# A Nanobody Interface on Holo-[acyl-carrier-protein] Synthase

A tryptophan on a loop, beside helices bearing arginines and hydrophobic side chains, distinguishes this site on bacterial holo-[acyl-carrier-protein] synthase. The binder is a nanobody, and both chains are numbered sequentially. Every structure and outcome here is computed; none is measured.

Target sequence: MIIAIGIDLIEISRIEEVFSRQGERFARRVFTDAEVEYCEARASRFASYAARFAAKEAAMKALGTGWADGIAWRDIEVVRDERGTPSLELRGRALARLAEVGASKAHLSLTHSNDLAMAQVILEA

Starting nanobody: DVQLVESGGGLVHPGGSLRLSCAASGRTLSIYAVGWFRQAPGKDREFVAAINWRGTLTYYADSVQGRFTISRDNDKNSVYLQMNSLKPEDTAVYYCAAQLLRLSPSEPEDYDYWGRGTQVTVSS

Modelled complex:
């Protein structure tokens, strides 16, 4: 049963601009070490970062959270399975919130084109 | 790059009201989350209020909750801080700041652009 849906769209150039202004502080604030390692290995690294930021935003929207509700950006991690398919791993307060809304699974799809990255999250019971 | 200009400051008696404006040039504010900070003489800069780029999320410091309201008008390329029930402890220079994302409402280091500030003085 579908519990909630979240979607987010972000400009890749906006992510690039934040990196140019904030550097590693932004990366450490928002992305896990594994996410940074993956993104830095990509030729189009800012597209990979932007897609992951969109995934975290989409997850927060699906969870119905407000600004500063205690969910850390790093508690919502984009991981990859054996086939290389992106998926979400939730921890801490994000995981607790998933249970609070009555969901047990979070599904993820990512894409990017031109200067846009997009993510969709579906919460399932 | 964006340049921010605050206006609307001034002298007001306790219990009075002021409306601060933050206007942008160079780029539209509609792509930024915006925050207000203030700094009293001899004190550290403190967070007041923030609003995301769509205006759907707001956050307030405890000391101003219920008295101040942040809003935005993207058609006028402006963000406002309506300050009601003003107290002497609200006396400060008020700064408008913008961030490219909405990382944290209250952390100054997450704000990428800053205005020069406008003085608000609340006294008898």
């Amino acid at each position: 049963m579908i519990i909630a849906i979240g979607i987010d769209l972000i400009e890749i150039s906006r992510i690039e601009e934040v990196f140019s202004r904030q550097g590693e502080r932004f990366a450490r604030r928002v992305f896990t070490d594994a996410e940074v390692e993956y993104c830095e290995a990509r030729a189009s690294r800012f597209a990979s970062y932007a897609a992951r930021f969109a995934a975290k935003e989409a997850a927060m929207k699906a969870l119905g959270t407000g600004w500063a509700d205690g969910i850390a950006w790093r508690d919502i991690e984009v991981v990859r399975d054996e086939r290389g398919t992106p998926s979400l791993e939730l921890r801490g307060r994000a995981l607790a919130r998933l249970a609070e809304v009555g969901a047990s699974k979070a599904h993820l799809s990512l894409t990017h084109s031109n200067d846009l990255a997009m993510a969709q999250v579906i919460l399932e019971a | 790059d964006v340049q921010l200009v605050e206006s609307g400051g001034g002298l007001v008696h306790p219990g009075g009201s002021l409306r601060l404006s933050c206007a942008a040039s160079g780029r539209t504010l509609s792509i930024y989350a915006v925050g207000w900070f203030r700094q009293a003489p001899g004190k550290d800069r403190e967070f007041v209020a923030a609003i995301n780029w769509r205006g759907t999320l707001t956050y307030y410091a405890d000391s101003v909750q219920g008295r101040f309201t942040i809003s935005r008008d993207n058609d006028k390329n402006s963000v406002y801080l309506q300050m009601n029930s003003l107290k002497p402890e609200d006396t400060a220079v008020y700064y408008c700041a913008a961030q490219l994302l909405r990382l944290s409402p209250s952390e100054p280091e997450d704000y990428d652009y800053w205005g020069r500030g406008t003085q608000v003085t609340v006294s008898s």

Initially, the binder's CDR2 lies against target Trp67, CDR1 meets Arg14 and Glu17, and CDR3 spans the helices and the loop. Each mutant is made from, and compared with, the best design so far, called the parent.

## Around the target's tryptophans

S104Y gives a predicted loss. Binder Ser104, in CDR3, only grazes target Arg29 and Trp67. The mutant cannot be placed reliably, so its contacts offer no explanation, and the parent stays.

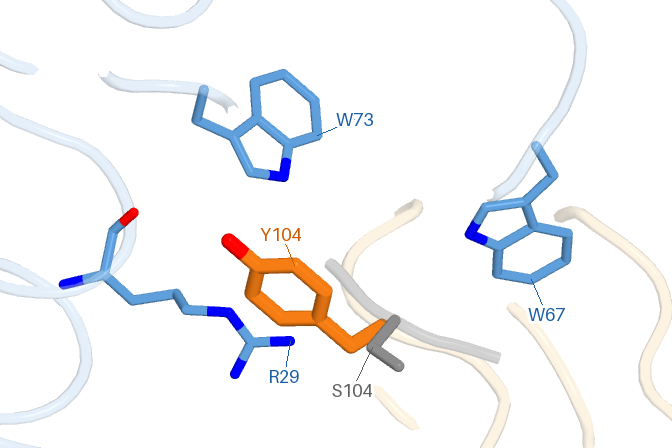
S104Y laid onto the parent's pose near target Arg29, Trp67 and Trp73, with the old side chain gray, the new orange and target residues blue. These views use one predicted model apiece and draw its polar contacts as dashes; the description keeps to bonds found in a majority of the models.

L29S/S104Y is more likely to bind, by the model, and becomes the parent. Tyr104 now rests against target Arg29 and Trp73, while in CDR1 Ser29 brushes target Arg14, where leucine had no steady contact. Since S104Y alone is unfavorable, L29S appears to help the binder accommodate the tyrosine, although its effect alone is untested.

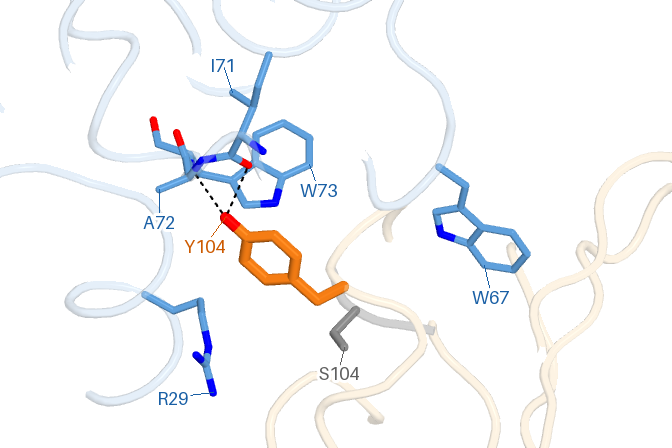
S104Y in the double mutant, with target Arg29, Trp67 and Trp73.

Y32W brings a predicted gain and is kept. Both rings at this CDR1 position lie against target Trp67, and the larger indole may cover it better. Binder Ser29 also gains a backbone hydrogen bond to Arg14.

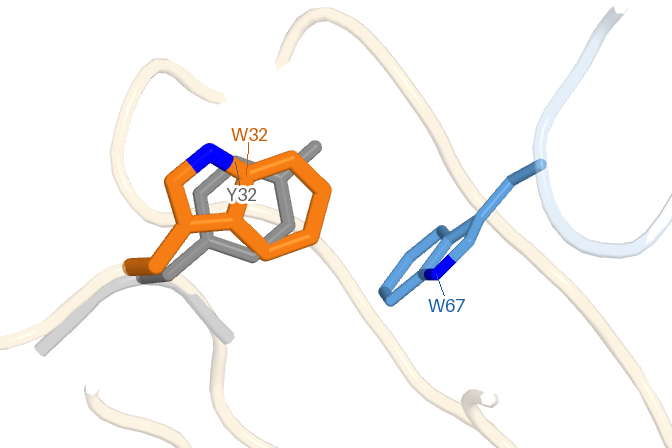
Y32W beside target Trp67.

## Along the charged helical surface

E109H leaves the prediction essentially unchanged and is not adopted. Histidine keeps this CDR3 position against target Arg25 but gives up the salt bridge, suggesting that this charge pair is dispensable.

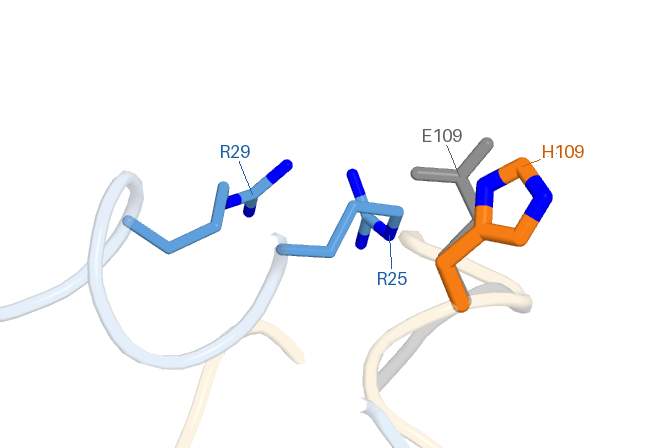
E109H with target Arg25 and Arg29.

The predicted effect of S29G is neutral, so serine stays. Either residue makes the backbone hydrogen bond to target Arg14, which apparently needs no help from the serine hydroxyl.

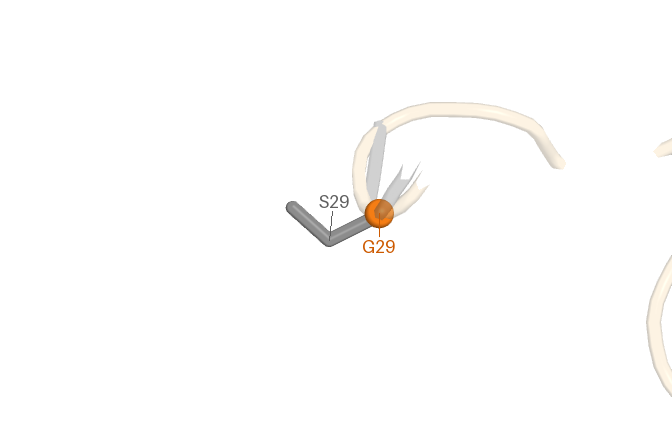
S29G, with no target residue close enough to draw.

L100H causes a large predicted loss. The parent's Leu100, in CDR3, fits against target Arg14, Glu17 and Val18. Histidine forms hydrogen bonds with the first two but stays packed only against Val18, and binder Tyr113 loses its bond to Glu17. Polar contacts seem a poor substitute for leucine's nonpolar fit.

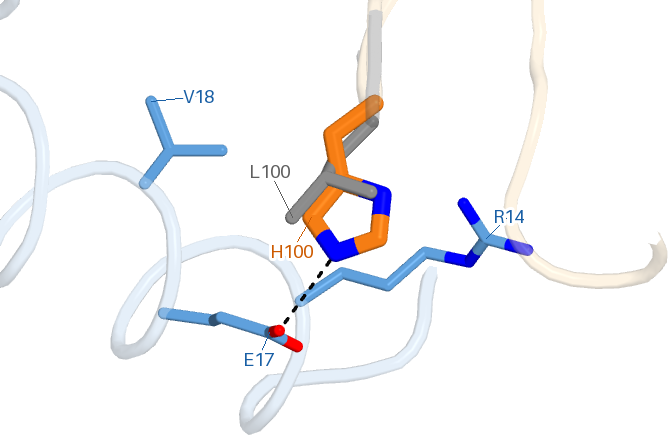
L100H among target Arg14, Glu17 and Val18.

With R27Q, the model finds binding about as likely as before, and the parent stands. The salt bridge from CDR1 to target Glu17 dwindles to a glancing contact, so it probably contributes little, as is common for charge pairs exposed to water.

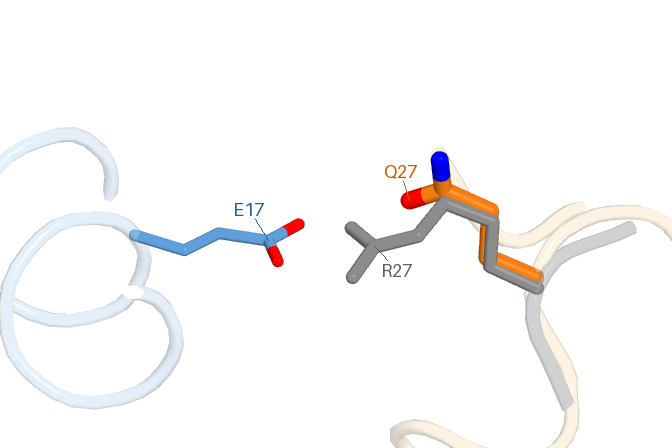
R27Q beside target Glu17.

For D112F, the predicted effect is negative. Asp112 in CDR3 makes a hydrogen bond to target Gln22 and a backbone one to Arg21. Phenylalanine lies against both residues and Val18 but makes neither bond, and the added nonpolar contact apparently fails to compensate.

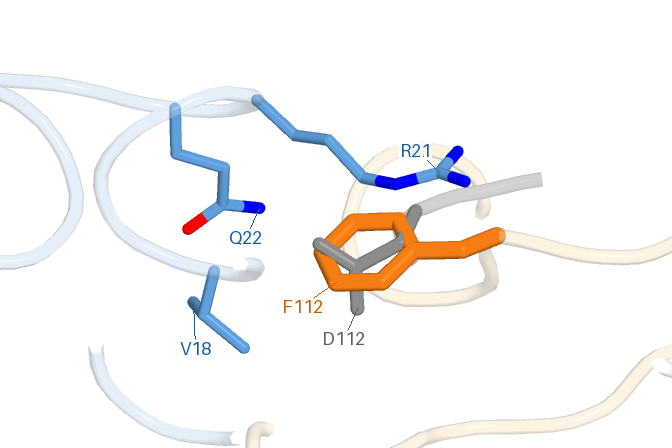
D112F with target Val18, Arg21 and Gln22.

N52L/Y113E is far less likely to bind, by the model. Leu52 in CDR2 presses on target Trp67, which asparagine only skimmed, while binder Trp32 loses its contact there. In CDR3, Glu113 forms a salt bridge with target Arg21, replacing tyrosine's packing there and its hydrogen bond to Glu17. Either crowding at Trp67 or an acid near Glu17 could be responsible, as the swaps are not separated.

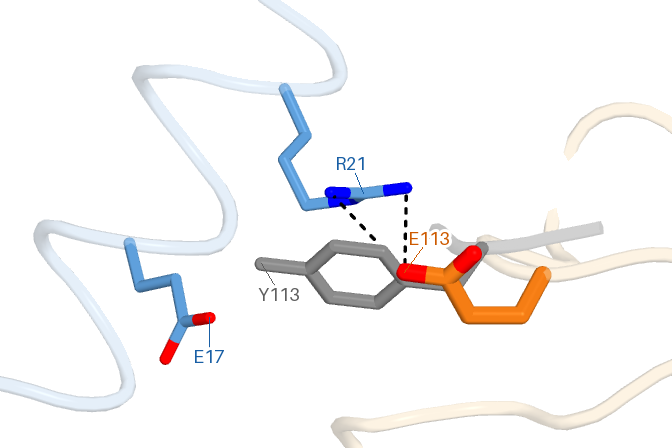
Y113E in the double mutant, with target Glu17 and Arg21.

A large predicted loss follows L100F. Phenylalanine keeps contact with target Glu17 and makes a backbone hydrogen bond to Arg14, but loses leucine's packing against Arg14 and Val18. Together with L100H, this suggests that a flat ring, polar or not, fits poorly where branched leucine sits.

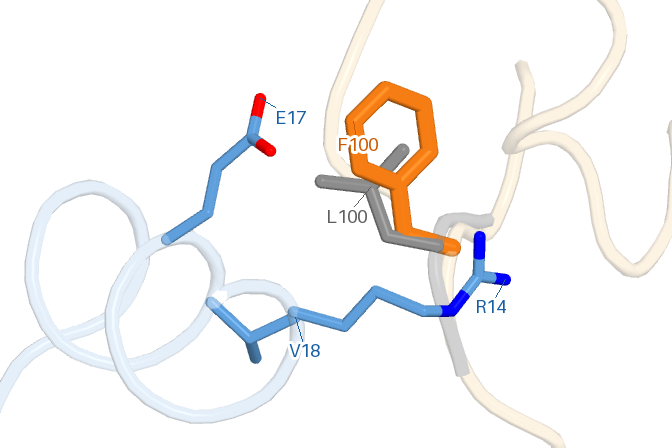
L100F among target Arg14, Glu17 and Val18.

S30W has a positive predicted effect and is carried forward. Ser30 in CDR1 hardly reaches target Arg14, whereas tryptophan spreads across Ser13, Arg14 and Glu17. Covering the aliphatic portions of these side chains plausibly outweighs the polar contacts lost elsewhere, including binder Arg27's salt bridge.

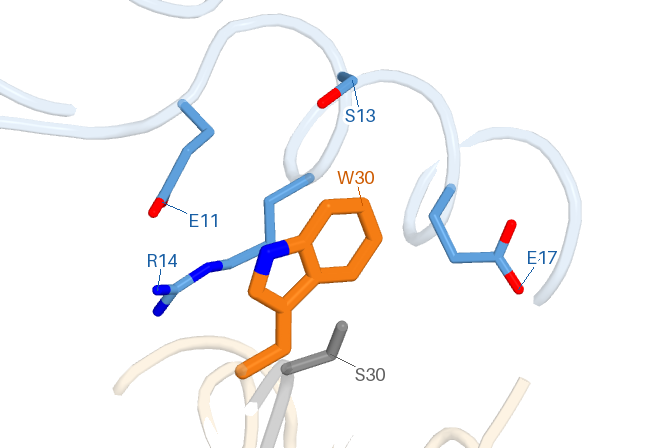
S30W with target Glu11, Ser13, Arg14 and Glu17.

## The hydrophobic patch and its rim

The predicted effect of L103Y is strongly negative. Leu103 in CDR3 nestles against target Phe26 and Trp73. Tyrosine keeps the backbone hydrogen bond to Trp67 but loses both of those contacts, and binder Tyr104 also comes away from Trp73. The space seems too tight or too nonpolar for a phenol.

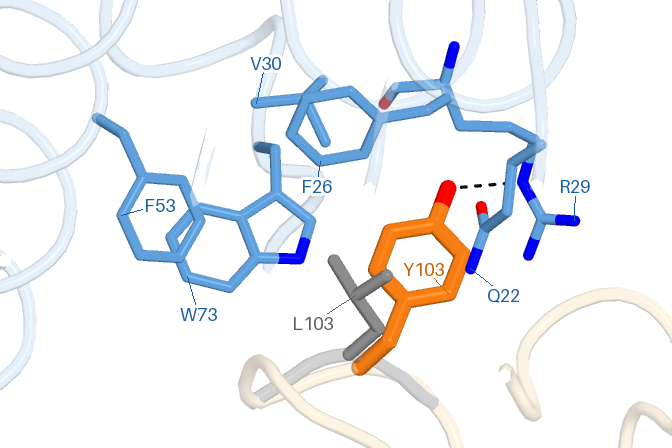
L103Y with surrounding target residues, including Phe26, Phe53 and Trp73.

P105Y makes no appreciable difference to the prediction, and proline is retained. Both residues lie against target Trp67 and Ala68, so this CDR3 position appears to tolerate extra bulk without profiting from it.

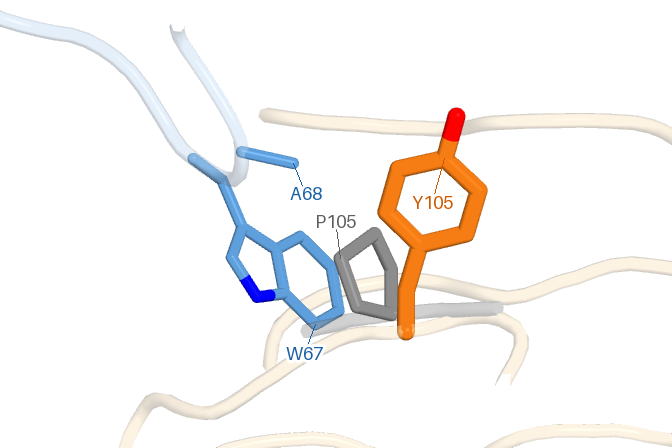
P105Y beside target Trp67 and Ala68.

L101V yields a predicted gain and joins the parent. Leucine at this CDR3 position touches target Ile10, Arg14, Ile15, Val18, Phe26 and Phe53, while valine keeps only Val18, Phe26 and Phe53. The contacts do not explain the gain, though a smaller, β-branched residue might seat the loop with less strain.

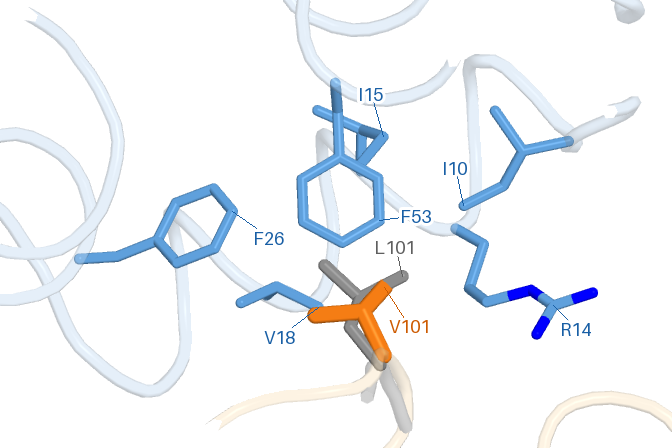
L101V among target Ile10, Arg14, Ile15, Val18, Phe26 and Phe53.

By the model, Y104R is less likely to bind, and it is set aside. Arginine still lies against target Arg29 but loses tyrosine's contact with Trp73. It also brings two positive charges together, which probably adds to the cost.

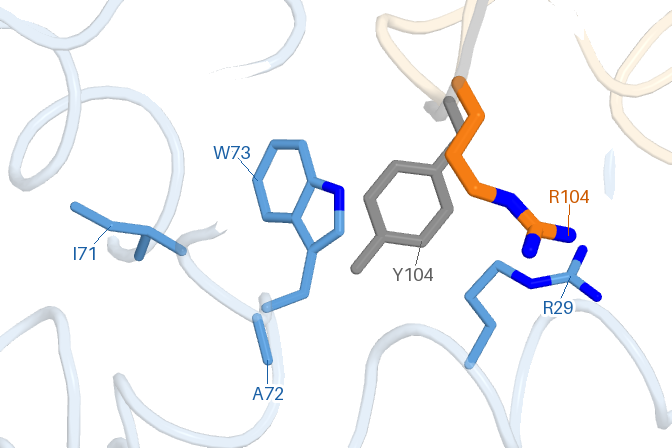
Y104R with target Arg29, Ile71, Ala72 and Trp73.

## The interface as a whole

The best design carries L29S/S30W/Y32W/L101V/S104Y. It shows a large predicted gain over the starting nanobody, and its interface is modelled with confidence.

Final nanobody: DVQLVESGGGLVHPGGSLRLSCAASGRTSWIWAVGWFRQAPGKDREFVAAINWRGTLTYYADSVQGRFTISRDNDKNSVYLQMNSLKPEDTAVYYCAAQLVRLYPSEPEDYDYWGRGTQVTVSS

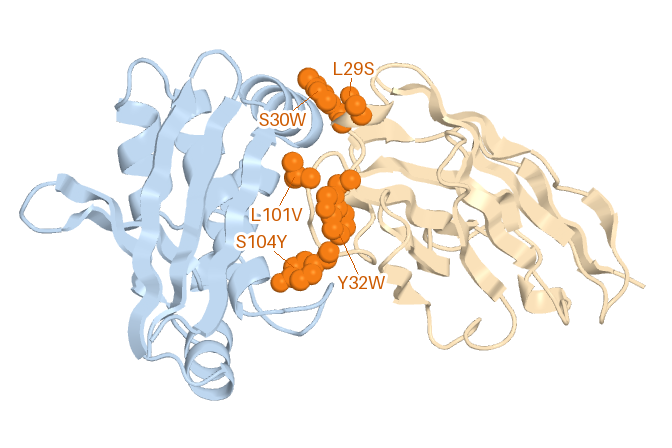
The final complex, with the target pale blue, the binder pale orange and side chains that differ from the start as orange spheres.

The predictions favor compact aliphatic side chains at the center of CDR3: Leu100 against target Arg14, Glu17 and Val18, Val101 against Val18, Phe26 and Phe53, and Leu103 against Phe26 and Trp73. Around them they favor aromatics, with binder Trp30 over target Arg14, Trp32 on Trp67, and Tyr104 against Arg29 and Trp73, accompanied by a small residue at binder position 29.

Among polar contacts, the model favors keeping binder Asp112's hydrogen bonds and, less certainly, Tyr113's. Binder Arg102 pairs with target Glu57, and Asp110 with Arg25 and Arg29, but no swap tests either. Binder positions 27, 105 and 109 tolerate the replacements tried. The predictions argue against rings at binder positions 100 and 103, a positive charge at 104, and trading the hydrogen bonds at 112 for hydrophobic bulk.